The starting design is a nanobody modelled against the BolA protein of Pneumocystis. Its CDR3 loop lies across the target's strands and reaches a helix near the C-terminus, while CDR1, CDR2 and some framework residues fill out the interface. All structures and binding outcomes here are computer predictions, and none has been measured in an experiment.

The target: MTARITAKKIEQALKERLDAVEAIIQDVSNGCGTSFRCKIVSERFANLNILARHRLVNNALKNEIDSLHAFSQEDYTPEEWNKLKENNVPK

The starting nanobody: DVQLVESGGGLVQAGGSLRLSCAASGFTIIDYLMYWGRQAPGKGREWVSGISSYTGNTAYASSVKGRFTISRDNAKNTLYLQMNNLKPEDTALYYCARVDASISQSPPYAYWGQGTQVTVSS

The two are predicted to dock like this:
């Protein structure tokens, strides 16, 4: 039987299966492992629109997501993540 | 205070190699996603490479893949970029960045170094 899904398990899967350089996962079901929100940064998203990125993630996590009540994702390339940077500390 | 200091730039002929360093203080580099970026004259900033916190997953822009290698020495709190087979189009100011992100913060923040100049002559 499948054990409860944890944020750590999802993070590990994204880093292993999608080569993510960042995977920030929050269990939004108070630790029940049924609902998650995530931000994912991977070069595998390059040249994919939002729908294609969601499908790529959902396919990579199909065994985990099939058991979830909710799964919310923001998917970025490293370049897009880089453009969002706002702090500069000149010296 | 968070501080990033790049070094190792210089003038090199095409086909040559350089290793850039980014000495970090005020934080521990293994805790963060770290980037190298570059800016050529008259152009916007271009992402070059990144290395993930703890796991060390690396990613590279297509223009440098196979030629550049990002790494870190956690004991020295220093990020590196090994650049091989340099081309004139690699000429730019190279800077490192610490990327701050959390689930509750929509855009990430980044702290940048001042940069080190790399000039590749043909």
């Amino acid at each position: 039987m499948t054990a409860r899904i944890t944020a750590k398990k999802i993070e590990q899967a994204l880093k292993e299966r999608l080569d993510a350089v960042e995977a920030i996962i929050q269990d939004v079901s108070n630790g029940c492992g049924t609902s998650f929100r995530c931000k994912i940064v991977s070069e595998r998203f390059a040249n994919l629109n939002i729908l294609a990125r969601h499908r790529l993630v959902n396919n990579a996590l199909k065994n985990e997501i099939d058991s979830l009540h909710a799964f919310s994702q923001e998917d970025y390339t490293p370049e897009e993540w880089n453009k969002l940077k706002e702090n500069n500390v000149p010296k | 205070d968070v501080q990033l200091v790049e070094s190792g730039g210089g003038l090199v002929q095409a086909g040559g190699s350089l290793r850039l360093s980014c000495a970090a203080s005020g934080f521990t580099i293994i805790d963060y996603l770290m980037y190298w970026g570059r800016q050529a004259p008259g152009k916007g900033r271009e992402w070059v490479s990144g290395i993930s916190s703890y796991t060390g997953n690396t990613a590279y822009a297509s223009s440098v893949k196979g030629r550049f290698t990002i790494s870190r020495d956690n004991a020295k709190n220093t990020l590196y970029l090994q650049m091989n087979n340099l081309k004139p189009e690699d000429t730019a100011l190279y800077y490192c960045a610490r990327v701050d992100a959390s689930i509750s913060q929509s855009p990430p923040y980044a702290y940048w170094g001042q940069g080190t100049q790399v000039t590749v002559s043909s």

Numbering runs sequentially along each chain, with no antibody scheme, and all mutations are in the nanobody. Its S102, I103 and Q105 make backbone hydrogen bonds to target K39, while its A101 and P108 rest on target W81. Each round is compared with the baseline, the best design so far.

Round 1 combines Y35F in CDR1 with S106P and P107Y in CDR3. Y35 lies against target N82 and K85, S106 grazes target K39, and P107 rests on target L84. The variant is predicted to bind far better and becomes the baseline. F35 now meets target W81 and N82, while the other two keep their partners. Shedding a hydroxyl may suit the greasy tryptophan surface, though no one mutation can take the credit.

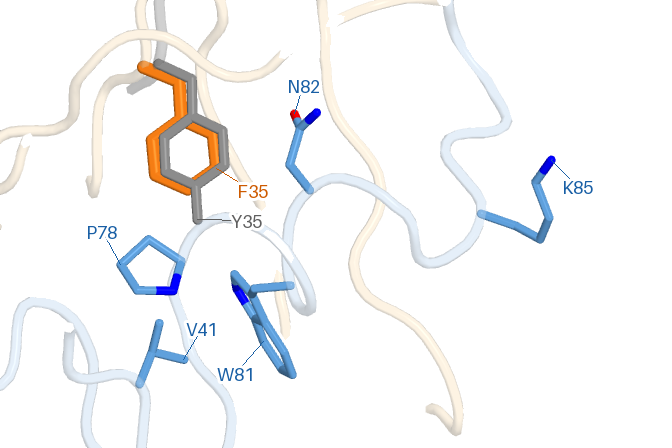
Y35F near target W81, N82 and K85, with the old side chain gray, the new one orange and target residues blue. Only one of the repeated predictions is pictured each time, with dashes for its possible hydrogen bonds; the discussion ignores those that don't recur across predictions.

Round 2 pairs T55S in CDR2, at a contact with target K15, and A101F in CDR3, against target W81. Computed binding goes down sharply, and the nanobody cannot be placed reliably. A phenyl ring may be too much for the alanine's space.

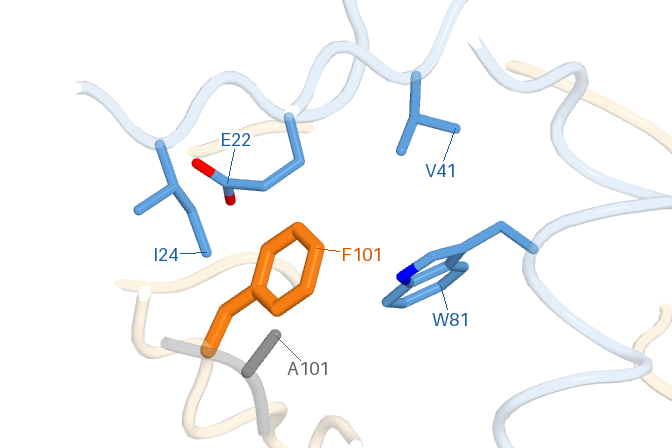
A101F among target E22, I24, V41 and W81.

Round 3 tries L33M, A101W and S102Y. L33 in CDR1 touches target V21, A101 touches target W81, and S102 bonds to target K39. This set is predicted to weaken binding greatly. M33 and W101 both reach more of the target, but Y102 loses the backbone bond, and the nanobody's F35 and W47 lose helix contacts. The added bulk probably pushes the interface out of register.

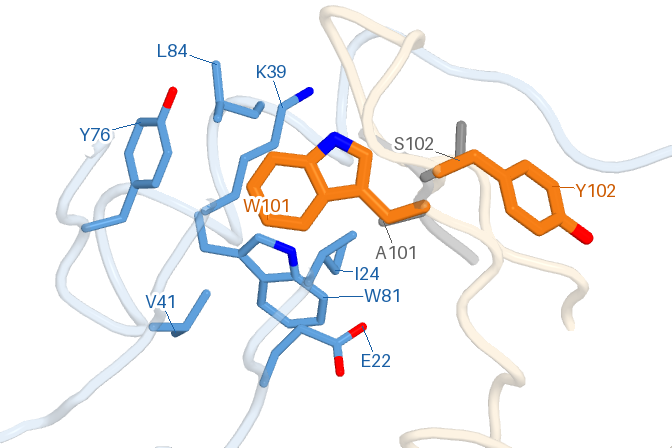
A101W and S102Y with target I24, K39, Y76 and W81.

Round 4 brings S52E and A59Q in CDR2, which face target V21 and E43 respectively, plus I103L. I103 nestles among target I24, Q26, R37, C38 and K39. The result is predicted to bind much worse, with no dependable structure. Glutamate could be repelled by nearby target D19 and E22, or leucine could fit the strands poorly.

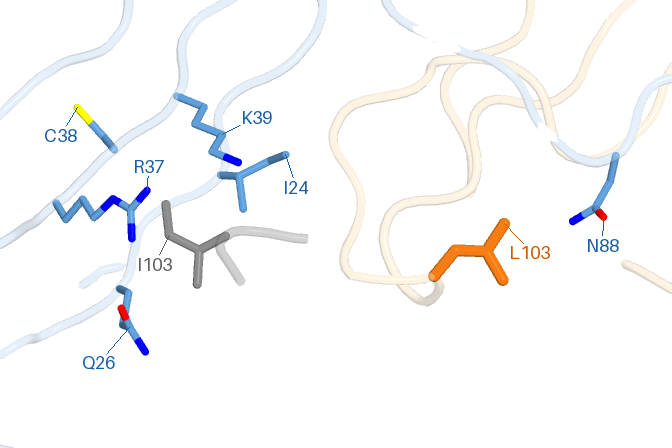
I103L laid onto the baseline's pose, beside target I24, Q26 and R37.

Round 5 makes just S102W, at a serine with a backbone bond to target K39. Computed binding drops steeply. The docking becomes uncertain, but a bulky indole plausibly keeps the loop from lying close to the strand.

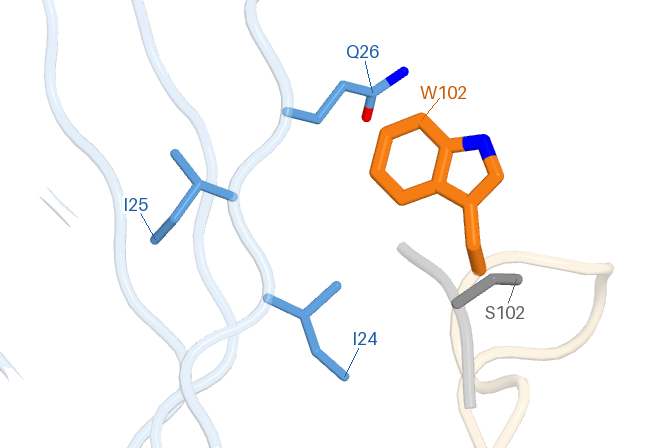
S102W near target I24, I25 and Q26.

Round 6 gives the same serine a flexible, charged replacement, S102K. This is also predicted to diminish binding greatly, leaving no trustworthy contacts. Two such different side chains faring alike suggests that serine's small size matters.

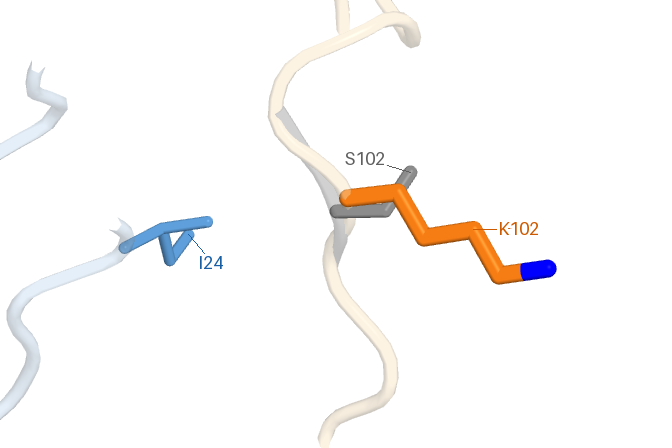
S102K beside target I24.

In round 7, S53N changes a CDR2 residue that hydrogen-bonds to target K15, and I103T changes the isoleucine on the strands. The pair is predicted to bind far worse, and no clear arrangement emerges. Threonine keeps isoleucine's branching but offers less nonpolar surface, which may explain part of the loss.

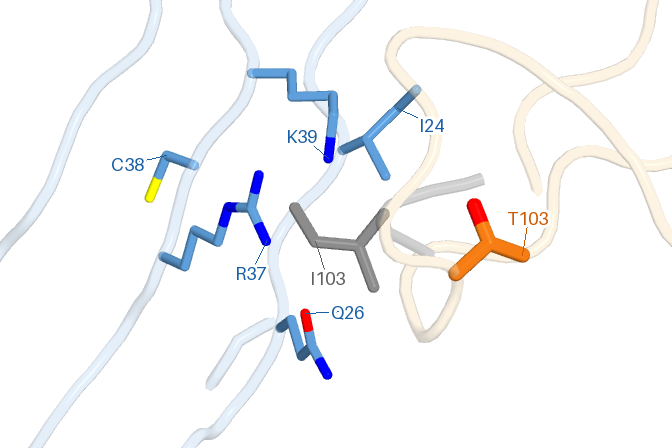
I103T with target I24, Q26, R37, C38 and K39.

Round 8 puts serines at the contacts with target K15 and W81, through T55S and A101S. Computed binding falls a long way. S55 only brushes its partner, S101 hydrogen-bonds to target E22, and the nanobody's S102 and I103 lose their backbone bonds to target K39. The new polar contact may draw CDR3 away from the strand.

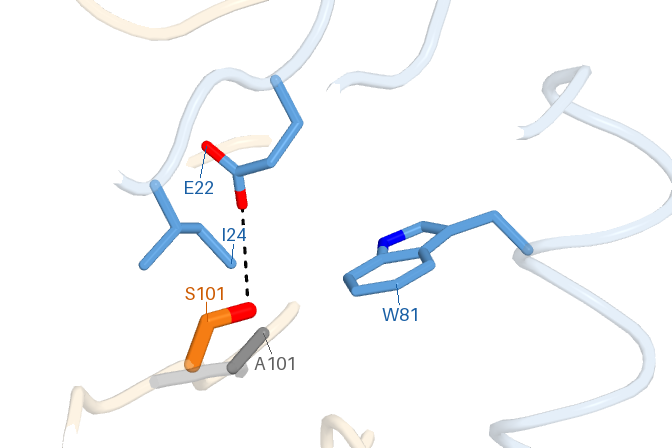
A101S near target E22, I24 and W81.

Round 9 stays within CDR3, with Q105S and Y107T. Q105 makes a backbone bond to target K39, and Y107 leans on target L84. Binding is predicted to weaken considerably. Both contacts survive, yet F35 slips off target W81 and W47 off target E79. The larger side chains may have helped seat the nanobody against the helix.

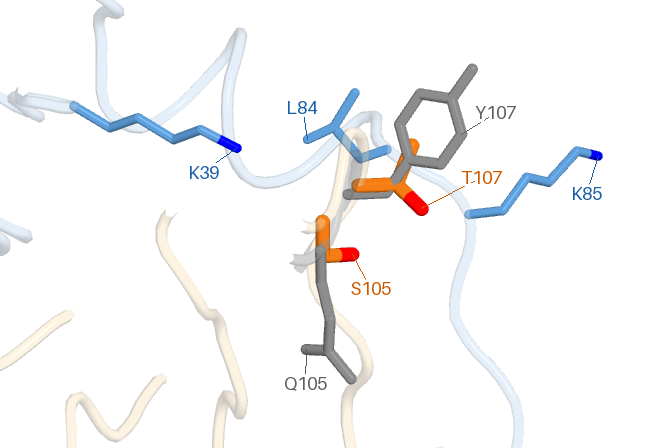
Y107T and Q105S with target K39, L84 and K85.

Round 10 introduces S52R, S102P and Y111L. S52 touches target V21, S102 bonds to target K39, and Y111 in CDR3 has no consistent partner. The variant is predicted to bind much worse, and its placement is unclear. Arginine may crowd CDR2, while proline removes a backbone NH and could distort CDR3.

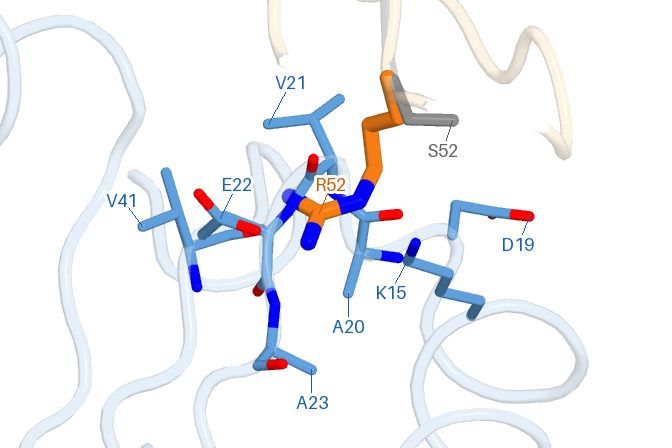
S52R laid onto the baseline's pose, near target K15, D19, V21 and E22.

Round 11 applies A101Y, I103G and Q105D to the stretch that meets target W81 and the strands around target K39. Computed binding goes far down, without a reliable complex to inspect. Tyrosine probably overfills one site while glycine empties another.

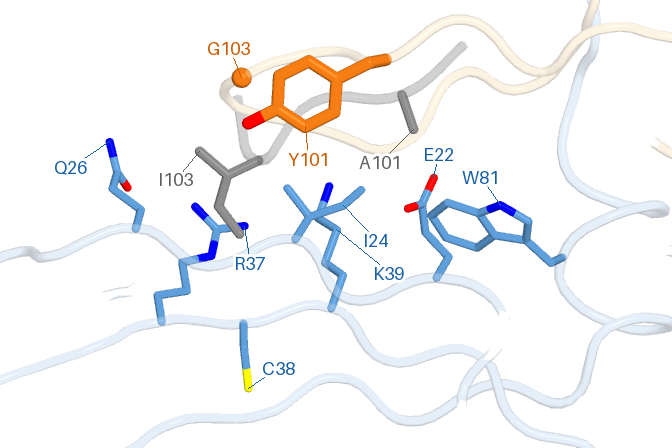
I103G and A101Y laid onto the baseline's pose, with target I24, K39 and W81.

Round 12 turns to I29V in CDR1 and Y54G in CDR2, where neither original residue touches the target consistently. The pair is predicted to strengthen binding, and both join the baseline. The new residues make no steady contact either, and T55 eases away from target K15. The contacts do not explain the gain.

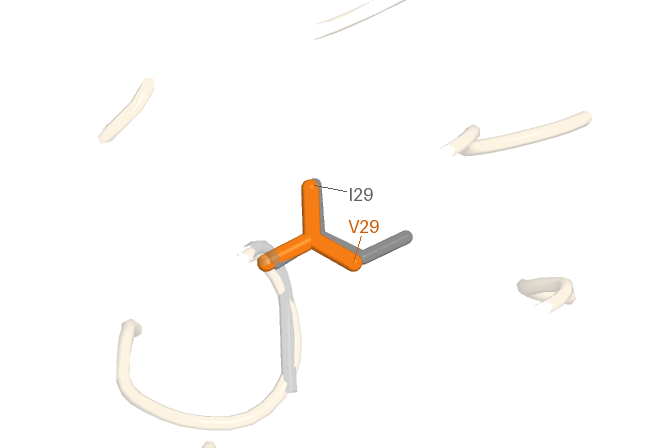
I29V, with no target residue close enough to draw.

Round 13 tests I103N alone, at the isoleucine spanning the target's strands. It is predicted to diminish binding severely, and the docking is no longer well defined. Asparagine is similar in size but polar, so lost hydrophobic packing is a likely cause.

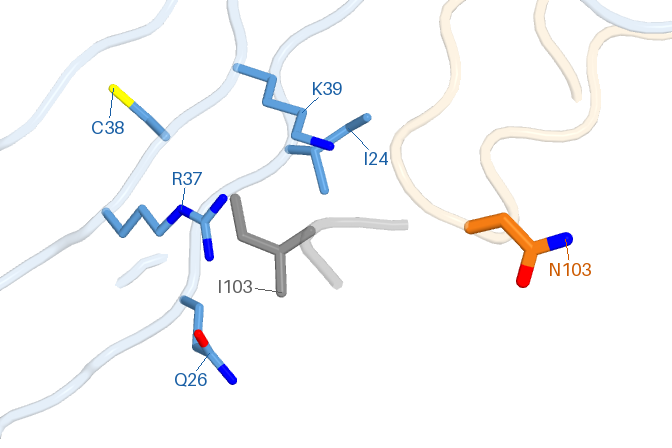
I103N laid onto the baseline's pose, among target I24, Q26, R37 and K39.

Round 14 couples I103V, on the same strands, with P108D. P108 sits against target W81, L84 and K85 and shares a backbone hydrogen bond with target E86. Computed binding plunges, and the new contacts cannot be read with confidence. Valine trims the packing surface, and aspartate may be a poor match for the nonpolar helix patch.

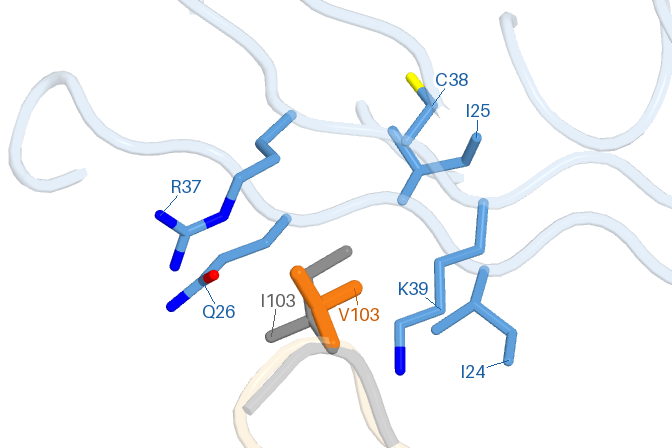
I103V with target I24, Q26, R37 and K39.

Round 15 joins T55S with Y109P in CDR3. T55 now just skims target K15, while Y109 rests on target E86. This design is predicted to bind far worse and has no settled position. Proline may bend the loop unfavorably, but T55S is never tested alone and could share the blame.

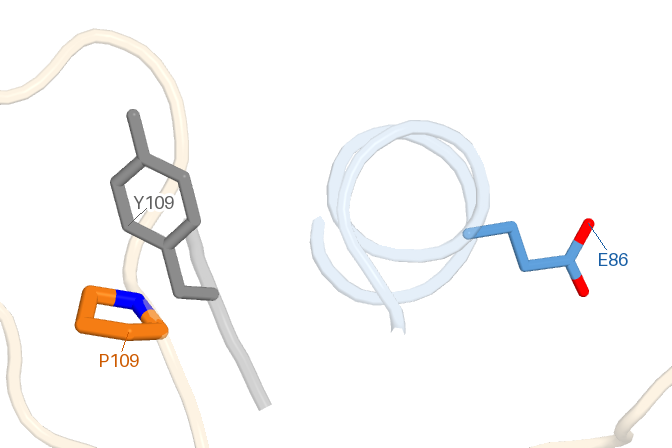
Y109P beside target E86.

Round 16 changes each CDR, with L33W, N57D and I103Y. L33 touches target V21, N57 hydrogen-bonds to the backbone of target K15 and A20, and I103 covers the strands. Together they are predicted to weaken binding greatly, leaving the geometry in doubt. The aromatics may be too large, and aspartate lacks asparagine's side-chain hydrogen-bond donor.

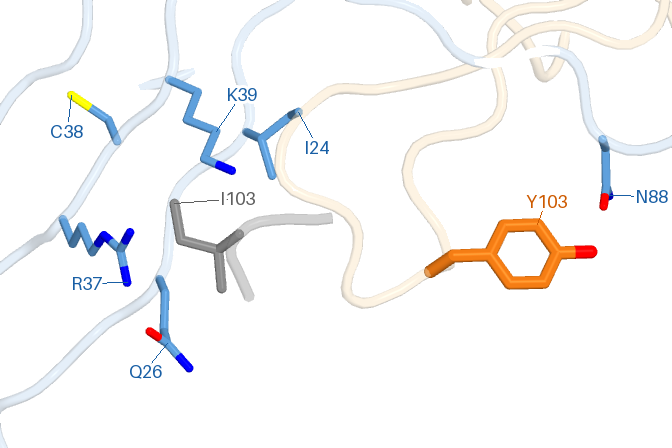
I103Y laid onto the baseline's pose, near target I24, Q26, R37 and N88.

Round 17 makes one CDR3 mutation, A110L. The alanine lies against target K85 and forms backbone hydrogen bonds with target E86 and N88. Computed binding goes up, and the leucine is kept. L110 gives up those contacts and only grazes target N82, while L33 regains a contact with target E22. A small shift in seating might help, but the local contacts do not account for the result.

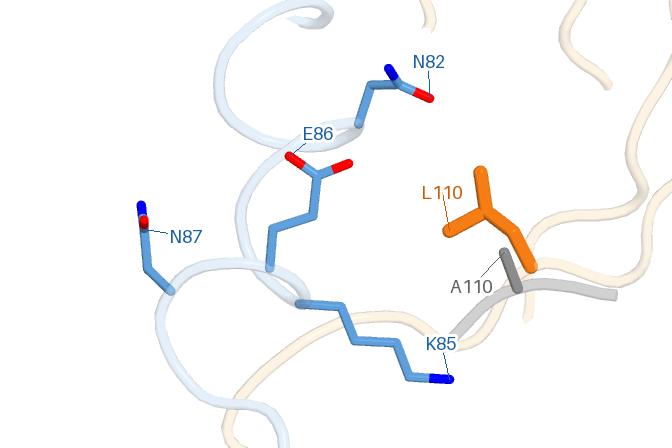
A110L with target N82, K85, E86 and N87.

The best design of the series carries I29V, Y35F, Y54G, S106P, P107Y and A110L. It is predicted to bind far better than the start, with a confidently modelled interface.

Its sequence: DVQLVESGGGLVQAGGSLRLSCAASGFTVIDYLMFWGRQAPGKGREWVSGISSGTGNTAYASSVKGRFTISRDNAKNTLYLQMNNLKPEDTALYYCARVDASISQPYPYLYWGQGTQVTVSS

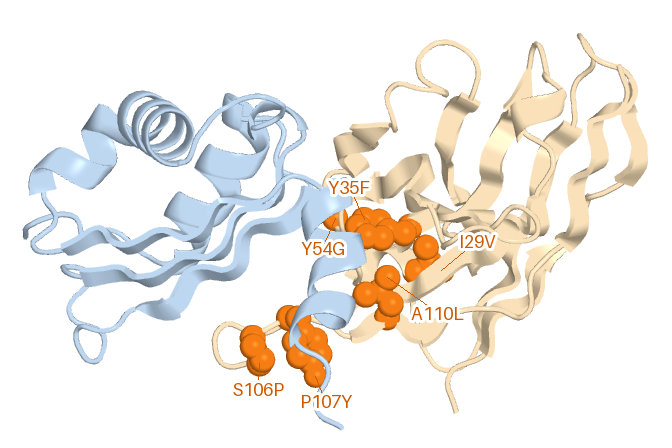
The whole complex, with the target pale blue, the nanobody pale orange and side chains that differ from the start as orange spheres.

Against this target, the predictions favor a CDR3 that lies close along the strands and keeps its backbone bonds to target K39. That means a small nonpolar alanine at nanobody position 101, a small serine at 102 and isoleucine at 103. Single mutations support the last two choices, while the evidence at 101 comes from combinations. On the helix around target W81 and L84, the favored design presents the rings of F35, Y107 and P108, with its framework W47 alongside, and leucine is preferred to alanine at 110. Its L33 and S52 cover target V21, its S53 and N57 hydrogen-bond to target K15, and its K65 forms a salt bridge with target E43.

The predictions argue against bulk at nanobody positions 101 and 102 and polarity at 101 and 103. Less certainly, they disfavor charge at 52 or 108 and proline at 102 or 109. Even conservative replacements of I103 appear only in variants predicted to bind far worse, and extra side-chain contacts seem a poor trade for the backbone bonds along the strand.